Interviewer: The target is a Phage-Barnase-EndoU-ColicinE5/D-RelE like nuclease 3 domain-containing protein from Sphingomonadaceae, possibly just one domain of it: MFGDVPIAAINDALGLELDEGQAVMSTNALKHAQKRHPLDYARCLPHVASVVTNPLYVRDDFKNDGKIELVGRPAALSDFLLVAVEIVLDEDGRYNVTSFYPISENKVAKRRDTGHLRRVSLL

The starting design is a 65-residue minibinder: SEAIRELDAEAERVRIPARDRSREIFARVRRDRGDKAARAELIEAMREYRPKYERFVRRRRELLQ

Modelled complex:
């Protein structure tokens, strides 16, 4: 359980109408993330909750069928942290995190400048 | 200004049906996670709405200049 996703702010940033919900990550998804990115997994996992509850940026990623990407900058990391979340709620009414990994400042800047990342305003 | 109020009213007339449709589809998915048609319908509904929303945002910004 990572906490409440700021859905109202995400809806405003992306022009969506998602329902309220909390973010979780399944045991299978955690195993997958650990296998694909073992060196980054241990470093990034403690910070996933802060990114999903207080993202700086968001992008819809409809290339991957109904996902959004939340991006934050945890103080303990030198890079940005990207967290991919499905937009379809699960049976318990929760949003499922599917992956997370660090993303470089240069890549974030490029996506922001081309309009592919939208700033999230929590007010 | 009246132009901003008229634009916001037009946007609301588009937003409310999109919101109501997505809420109905979410309710179907919560009742049956295996309802793949409902999941696909939700994604399609959101893809259909987004360009309309983006158009309203652009028009509103132009009016505020």
């Amino acid at each position: 359980m990572f906490g409440d996703v700021p859905i109202a702010a995400i809806n405003d940033a992306l022009g969506l109408e998602l329902d309220e919900g909390q973010a979780v990550m399944s045991t299978n998804a955690l195993k997958h993330a650990q296998k694909r990115h073992p060196l980054d997994y241990a470093r990034c996992l403690p910070h996933v909750a802060s990114v999903v509850t207080n993202p700086l940026y968001v992008r819809d990623d409809f290339k991957n069928d109904g996902k959004i990407e939340l991006v934050g900058r945890p103080a303990a990391l030198s890079d940005f942290l990207l967290v991919a979340v499905e937009i379809v709620l699960d049976e318990d009414g929760r949003y499922n995190v599917t992956s997370f990994y660090p993303i470089s400042e240069n890549k974030v800047a490029k996506r922001r400048d081309t309009g592919h990342l939208r700033r999230v305003s929590l007010l | 200004s009246e132009a901003i109020r008229e634009l916001d009213a037009e946007a609301e007339r588009v937003r409310i049906p999109a919101r109501d449709r997505s809420r109905e589809i979410f309710a179907r998915v919560r009742r049956d996670r295996g309802d793949k048609a409902a999941r696909a319908e939700l994604i399609e509904a959101m893809r259909e709405y987004r360009p309309k929303y983006e158009r309203f945002v652009r028009r509103r910004r132009e009016l505020l200049q």

Where is the site?

Designer: It spans the target's helical N11, D12 and L14, the loop from G15 to D19, a patch around D60 and F62, and the stretch from E86 to E91. Every structure and outcome here is a computed view of the interface, not a laboratory measurement.

Interviewer: The first round makes F26A in binder helix 1 and Y53R in helix 2. The start has no reliable placement, so its contacts are unknown. Is the variant predicted to bind more strongly?

Designer: Yes, far more strongly, and it becomes the best design so far. A26 rests on target V88, while R53 forms salt bridges with target D12 and E17 and lies against G15. Less bulk or better charge pairing could be responsible.

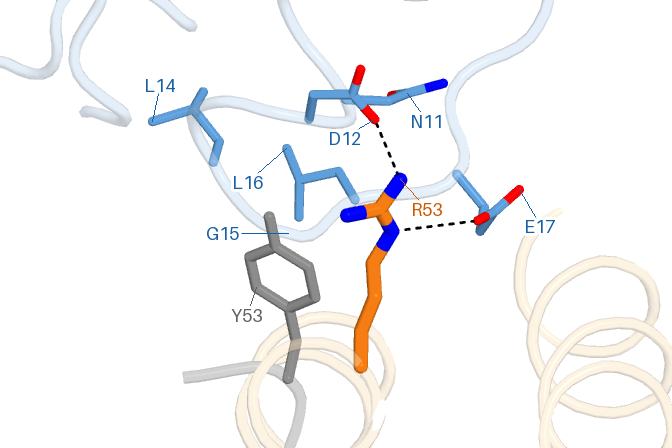
Y53R, with the old side chain gray, the new one orange, and target residues including D12, G15 and E17 blue. Dashes in these pictures mark polar contacts in a single prediction; some don't hold up in repeat predictions, and the text doesn't count them.

Interviewer: Next come R39M and R61E in helix 2. R39 pairs with target E86, and R61 has no lasting contact. A help, a hindrance, or neither?

Designer: A predicted help, and both are kept. M39 settles against target G66, while E61 stays out of contact. Methionine may suit that loop better, though neither substitution is tested alone.

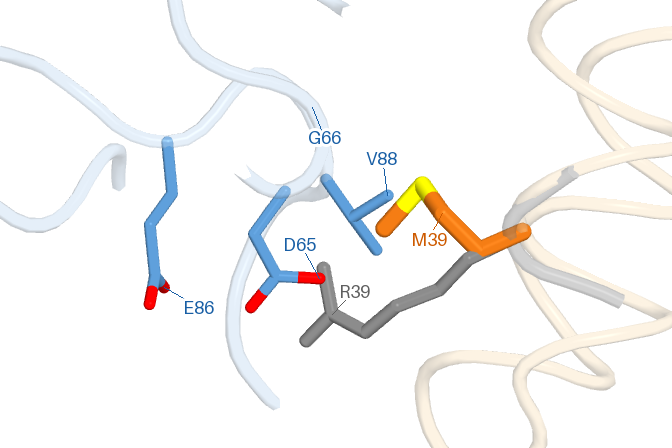
R39M near target D65, G66, E86 and V88.

Interviewer: In helix 2, L42 grazes target I87 and V88, and Y49 hydrogen-bonds to target E17. With L42V and Y49R, should we expect improvement?

Designer: No, expect a large decline. V42 only grazes V88, and R49 still touches E17 but pairs with target D19. The binder shifts, and despite new contacts elsewhere, its R15 loses E17 and its R23 stops packing against D19, which may explain the drop.

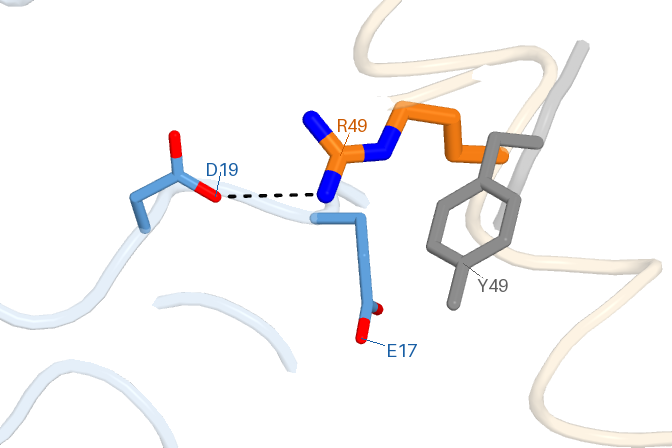
Y49R near target E17 and D19, with the old binder laid onto the new pose.

Interviewer: In helix 1, R15 forms a salt bridge with target E17, and R30 leans on target D90. Is R15Y with R30V a gain, a loss, or neutral?

Designer: A large predicted loss, with no dependable placement left. Removing two positive charges probably weakens attraction to this acidic surface.

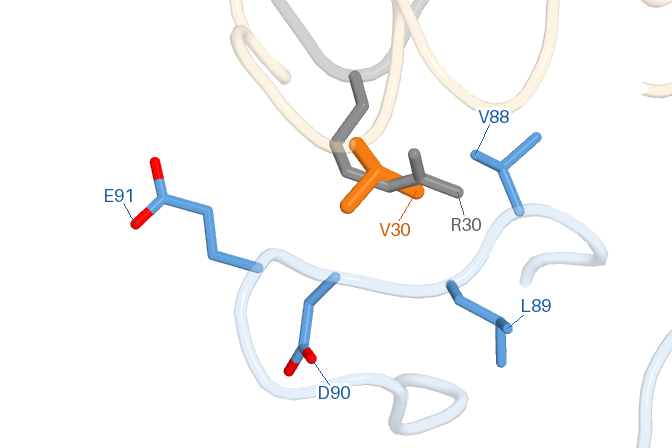
R30V near target V88, L89, D90 and E91.

Interviewer: Now R15Y comes with R33L. Binder R15 pairs with target E17, while R33, in the binder's loop, pairs with target E86 and hydrogen-bonds to the backbone of V88 and L89. Your verdict?

Designer: Very unfavourable; predicted binding falls sharply. The binder again has no clear position. Neither replacement can form a salt bridge, and leucine's side chain cannot donate hydrogen bonds, so either may contribute.

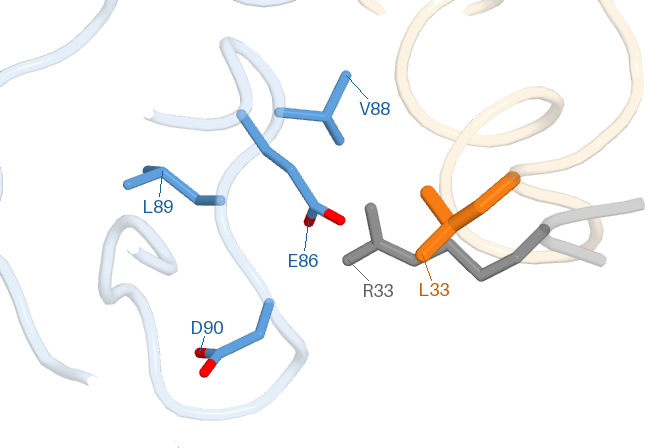
R33L near target E86, V88, L89 and D90.

Interviewer: V29 in helix 1 touches target V88, and I43 in helix 2 touches target F62. Do V29I and I43E improve binding?

Designer: No, it is modelled as far worse. Both keep their partners, but binder R33 stops packing against V88, and binder R50 nears the like-charged target R118. A carboxylate against the nonpolar F62 ring is plausibly costly, as is extra bulk at 29.

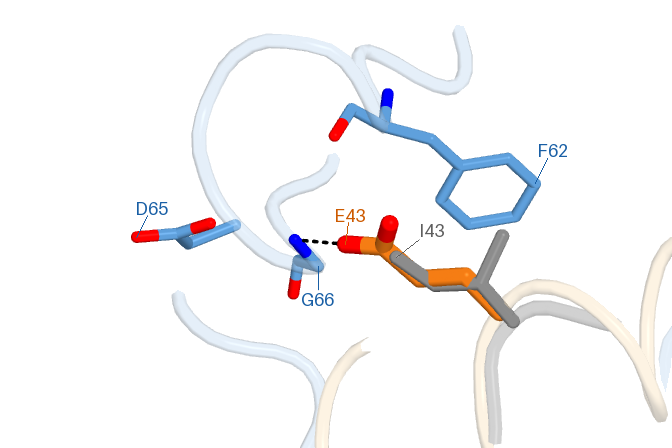
I43E near target F62, D65 and G66.

Interviewer: In helix 1, R23 pairs with target D19, and A26 sits against target V88. Is the variant with R23Y and A26M predicted to bind more strongly?

Designer: No, far more weakly. Y23 hydrogen-bonds to D19 without the charge pairing, M26 still meets V88, and binder R30 leaves target D90. The lost salt bridge may matter, and position 26 may prefer something small, which would fit the first round.

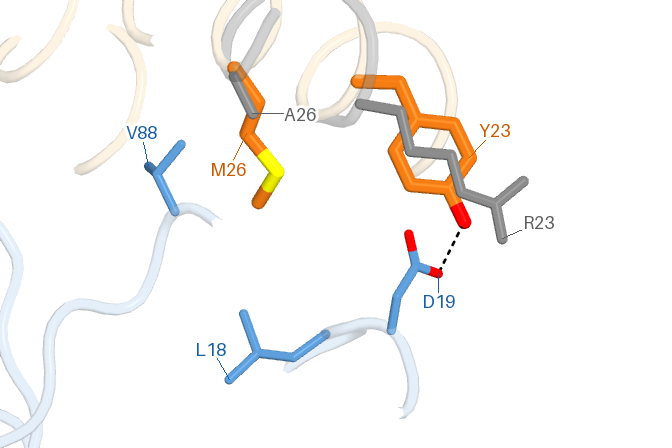
R23Y and A26M near target L18, D19 and V88.

Interviewer: Binder R15 and R53 both pair with target E17, and R53 also with D12. Do R15L and R53A help or hinder?

Designer: They are predicted to hinder greatly. No trustworthy placement emerges, perhaps because E17 loses both positive partners at once.

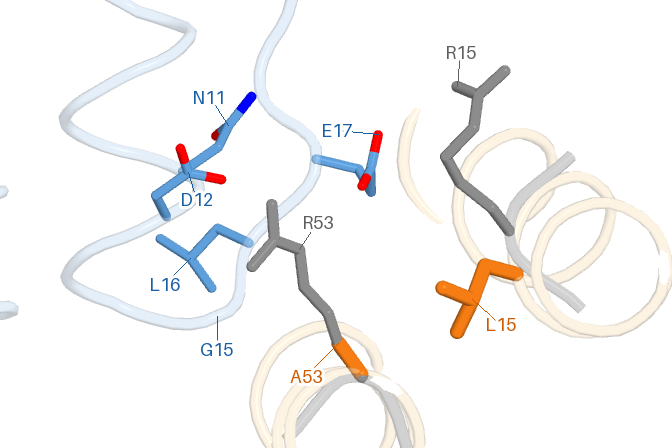
R53A and R15L near target D12, G15 and E17, with the variant laid onto the earlier design's pose.

Interviewer: Binder R33 holds target E86, V88 and L89. R50, in helix 2, pairs with target D60 and hydrogen-bonds to the L14 backbone. Should we expect R33E with R50A to improve things?

Designer: No, expect a decline. E33 makes no persistent contact, and A50 retains only packing against target G15. The missing salt bridges and hydrogen bonds are the likely cost.

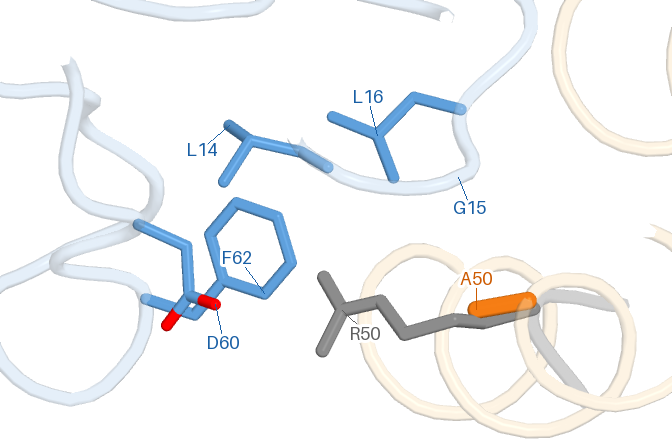
R50A near target L14, G15 and D60.

Interviewer: How would you label R15Y with I43S, which replace the binder's partners for target E17 and F62?

Designer: A large computed loss. The binder's position becomes uncertain, as in the other R15Y variants. That casts suspicion on losing R15, although serine also offers F62 little nonpolar surface.

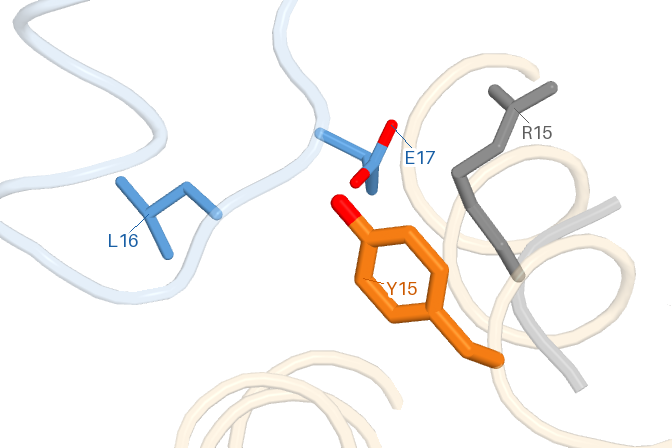
R15Y near target L16 and E17, with the variant laid onto the earlier design's pose.

Interviewer: What verdict would you give R50Q with R53Y? Binder R50 engages target L14, G15 and D60, and R53 engages target D12, G15 and E17.

Designer: Favourable; predicted binding goes up, making this the best design so far. Q50 hydrogen-bonds to D60 and the L14 backbone and packs against target L16. The restored Y53 lies over D12 and G15 and bonds to the D12 backbone.

Binder R30 trades packing on target D90 for a backbone hydrogen bond, and binder R47 reaches target F62. Meanwhile A26 loses target V88, and Y49 its bond to target E17. Close fit may outweigh the lost salt bridges.

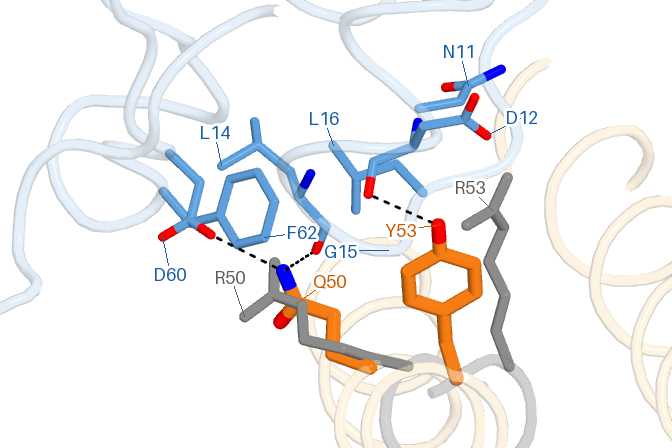
R50Q and R53Y near target D12, L14, G15, L16 and D60.

Interviewer: D20 in helix 1 has no regular target partner, while Y53 covers target D12 and G15. Does D20E with Y53R bind better?

Designer: No, it is predicted to bind worse. E20 remains unengaged, and R53 pairs with target D12 and E17 and bonds to the N11 backbone. However, binder R30 loses its backbone bonds to target L89 and D90, and binder R23 its packing against target D19. Those losses may outweigh the new salt bridges.

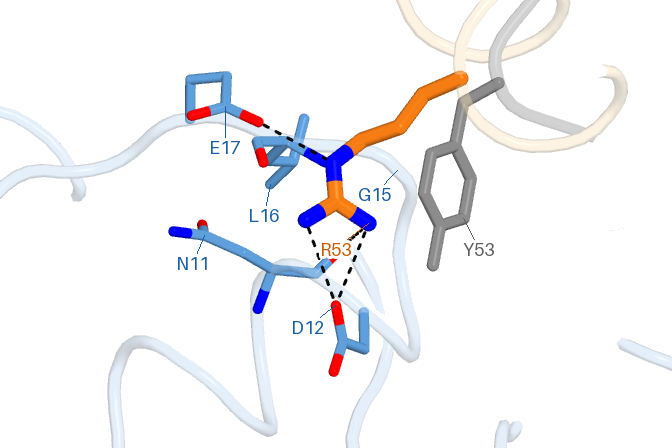
Y53R near target N11, D12, G15 and E17.

Interviewer: Take R15G and I43F, at the positions facing target E17 and F62. Is stronger binding predicted?

Designer: No, far weaker, with no convincing placement. Glycine removes the charge and may loosen helix 1, while phenylalanine may crowd F62.

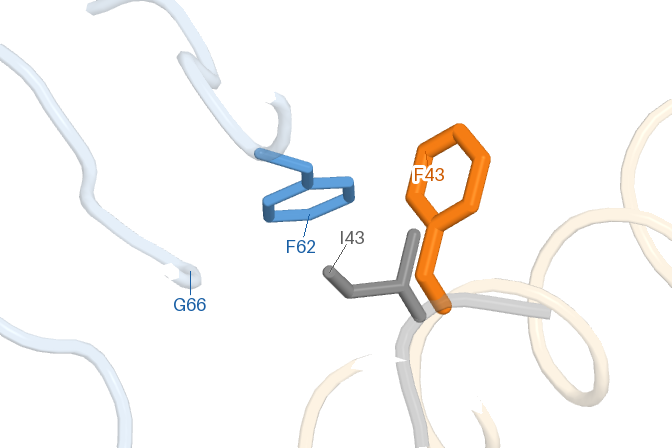
I43F near target F62 and G66, with the variant laid onto the earlier design's pose.

Interviewer: In helix 2, M39 now touches target D65, and M46 nestles among target L16, F62 and I87. Are M39H and M46V a help, a hindrance, or neither?

Designer: A major hindrance in the prediction. H39 only brushes target D65 and G66, V46 misses I87, and binder R30 loses contacts along target V88 to D90. Valine may be too short for this hydrophobic patch.

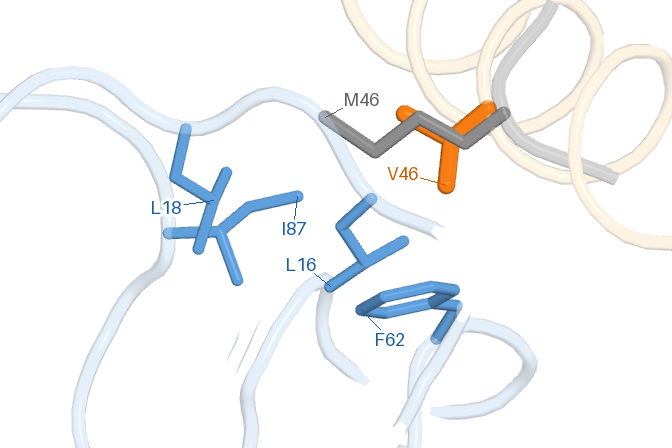
M46V near target L16, L18, F62 and I87.

Interviewer: With binder R15 on target E17, and Y53 on target D12 and G15, should we expect improvement from R15E and Y53K?

Designer: No, expect a decline. E15 puts negative charge beside E17, K53 pairs with D12 and E17, and binder R30 loses its backbone bonds. Repulsion probably hurts, though the lysine may partly offset it.

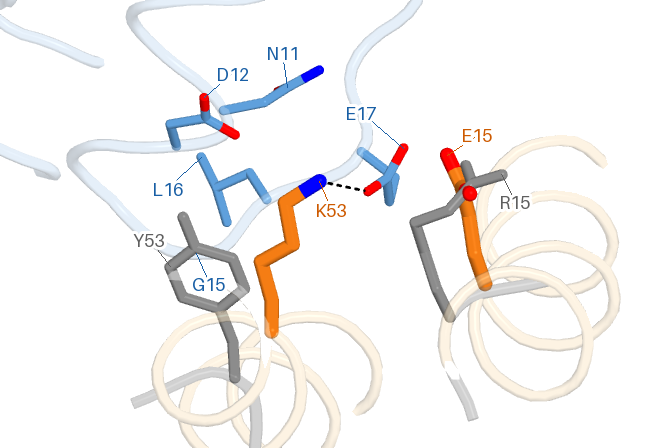
Y53K and R15E near target D12, G15 and E17.

Interviewer: Binder M46 reaches target L16, F62 and I87, and Y53 covers target D12 and G15. Is M46L with Y53R a gain, a loss, or neutral?

Designer: A large predicted loss. L46 misses I87, R53 pairs with target D12 and E17, and binder R30 again loses its backbone bonds. The fall exceeds that of Y53R with D20E, suggesting that methionine's reach matters.

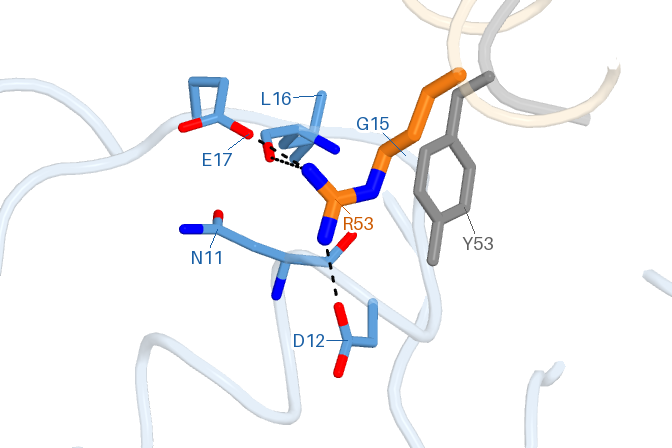
Y53R near target N11, D12, L16 and E17.

Interviewer: Binder V29 touches target V88, and Q50 hydrogen-bonds to target L14 and D60. Your verdict on V29L with Q50M?

Designer: Very unfavourable; computed binding drops steeply. L29 still meets V88 and M50 rests on target L16, but the glutamine's hydrogen bonds vanish, as do binder R30's contacts with target V88 to D90. Lost polar bonds and crowding near V88 are both plausible causes.

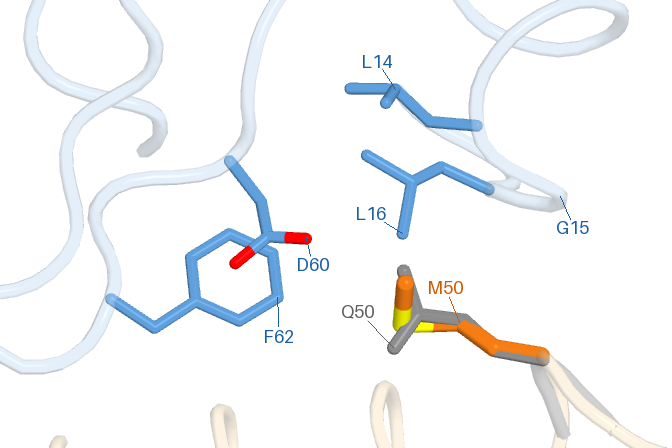
Q50M near target L14, L16 and D60.

Interviewer: Which design ranks highest overall?

Designer: The one carrying F26A, R39M, R50Q and R61E. It has a confidently modelled interface and is predicted to bind far better than the start: SEAIRELDAEAERVRIPARDRSREIAARVRRDRGDKAAMAELIEAMREYQPKYERFVRRREELLQ

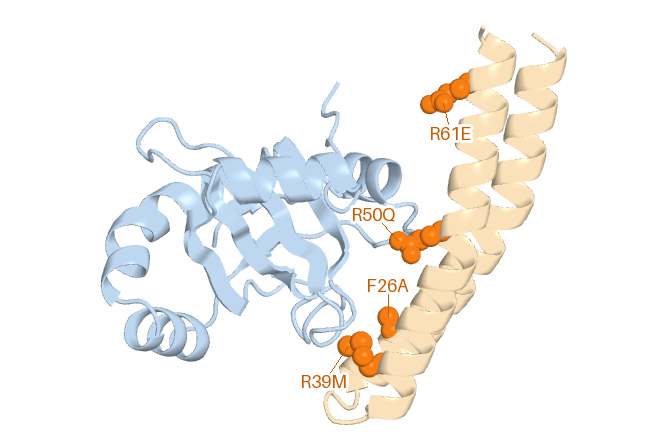
The final complex, with the target pale blue, the binder pale orange, and side chains that differ from the start as orange spheres.

Interviewer: So what does this target want from a binder?

Designer: The predictions favour arginines along helix 1 and the loop: R15 and R23 for target E17 and D19, and R30 and R33 for the target backbone from V88 to D90. They favour well-fitted nonpolar side chains too, with V29 on target V88, M39 by target D65, I43 on target F62, and a long, flexible M46 spanning target L16, F62 and I87. Further along helix 2, they prefer neutral hydrogen-bonding residues: Q50 for target L14 and D60, and Y53 for target D12, with Y49 packed alongside.

Since the substitutions come in pairs, each preference is an inference. Still, the predictions argue against replacing R15, adding bulk at 26 or 29, making 43 polar, or shortening 46. They also suggest that an acidic target does not reward positive charge everywhere, since variants that gain salt bridges at 49 or 53 can lose contacts elsewhere and rank lower.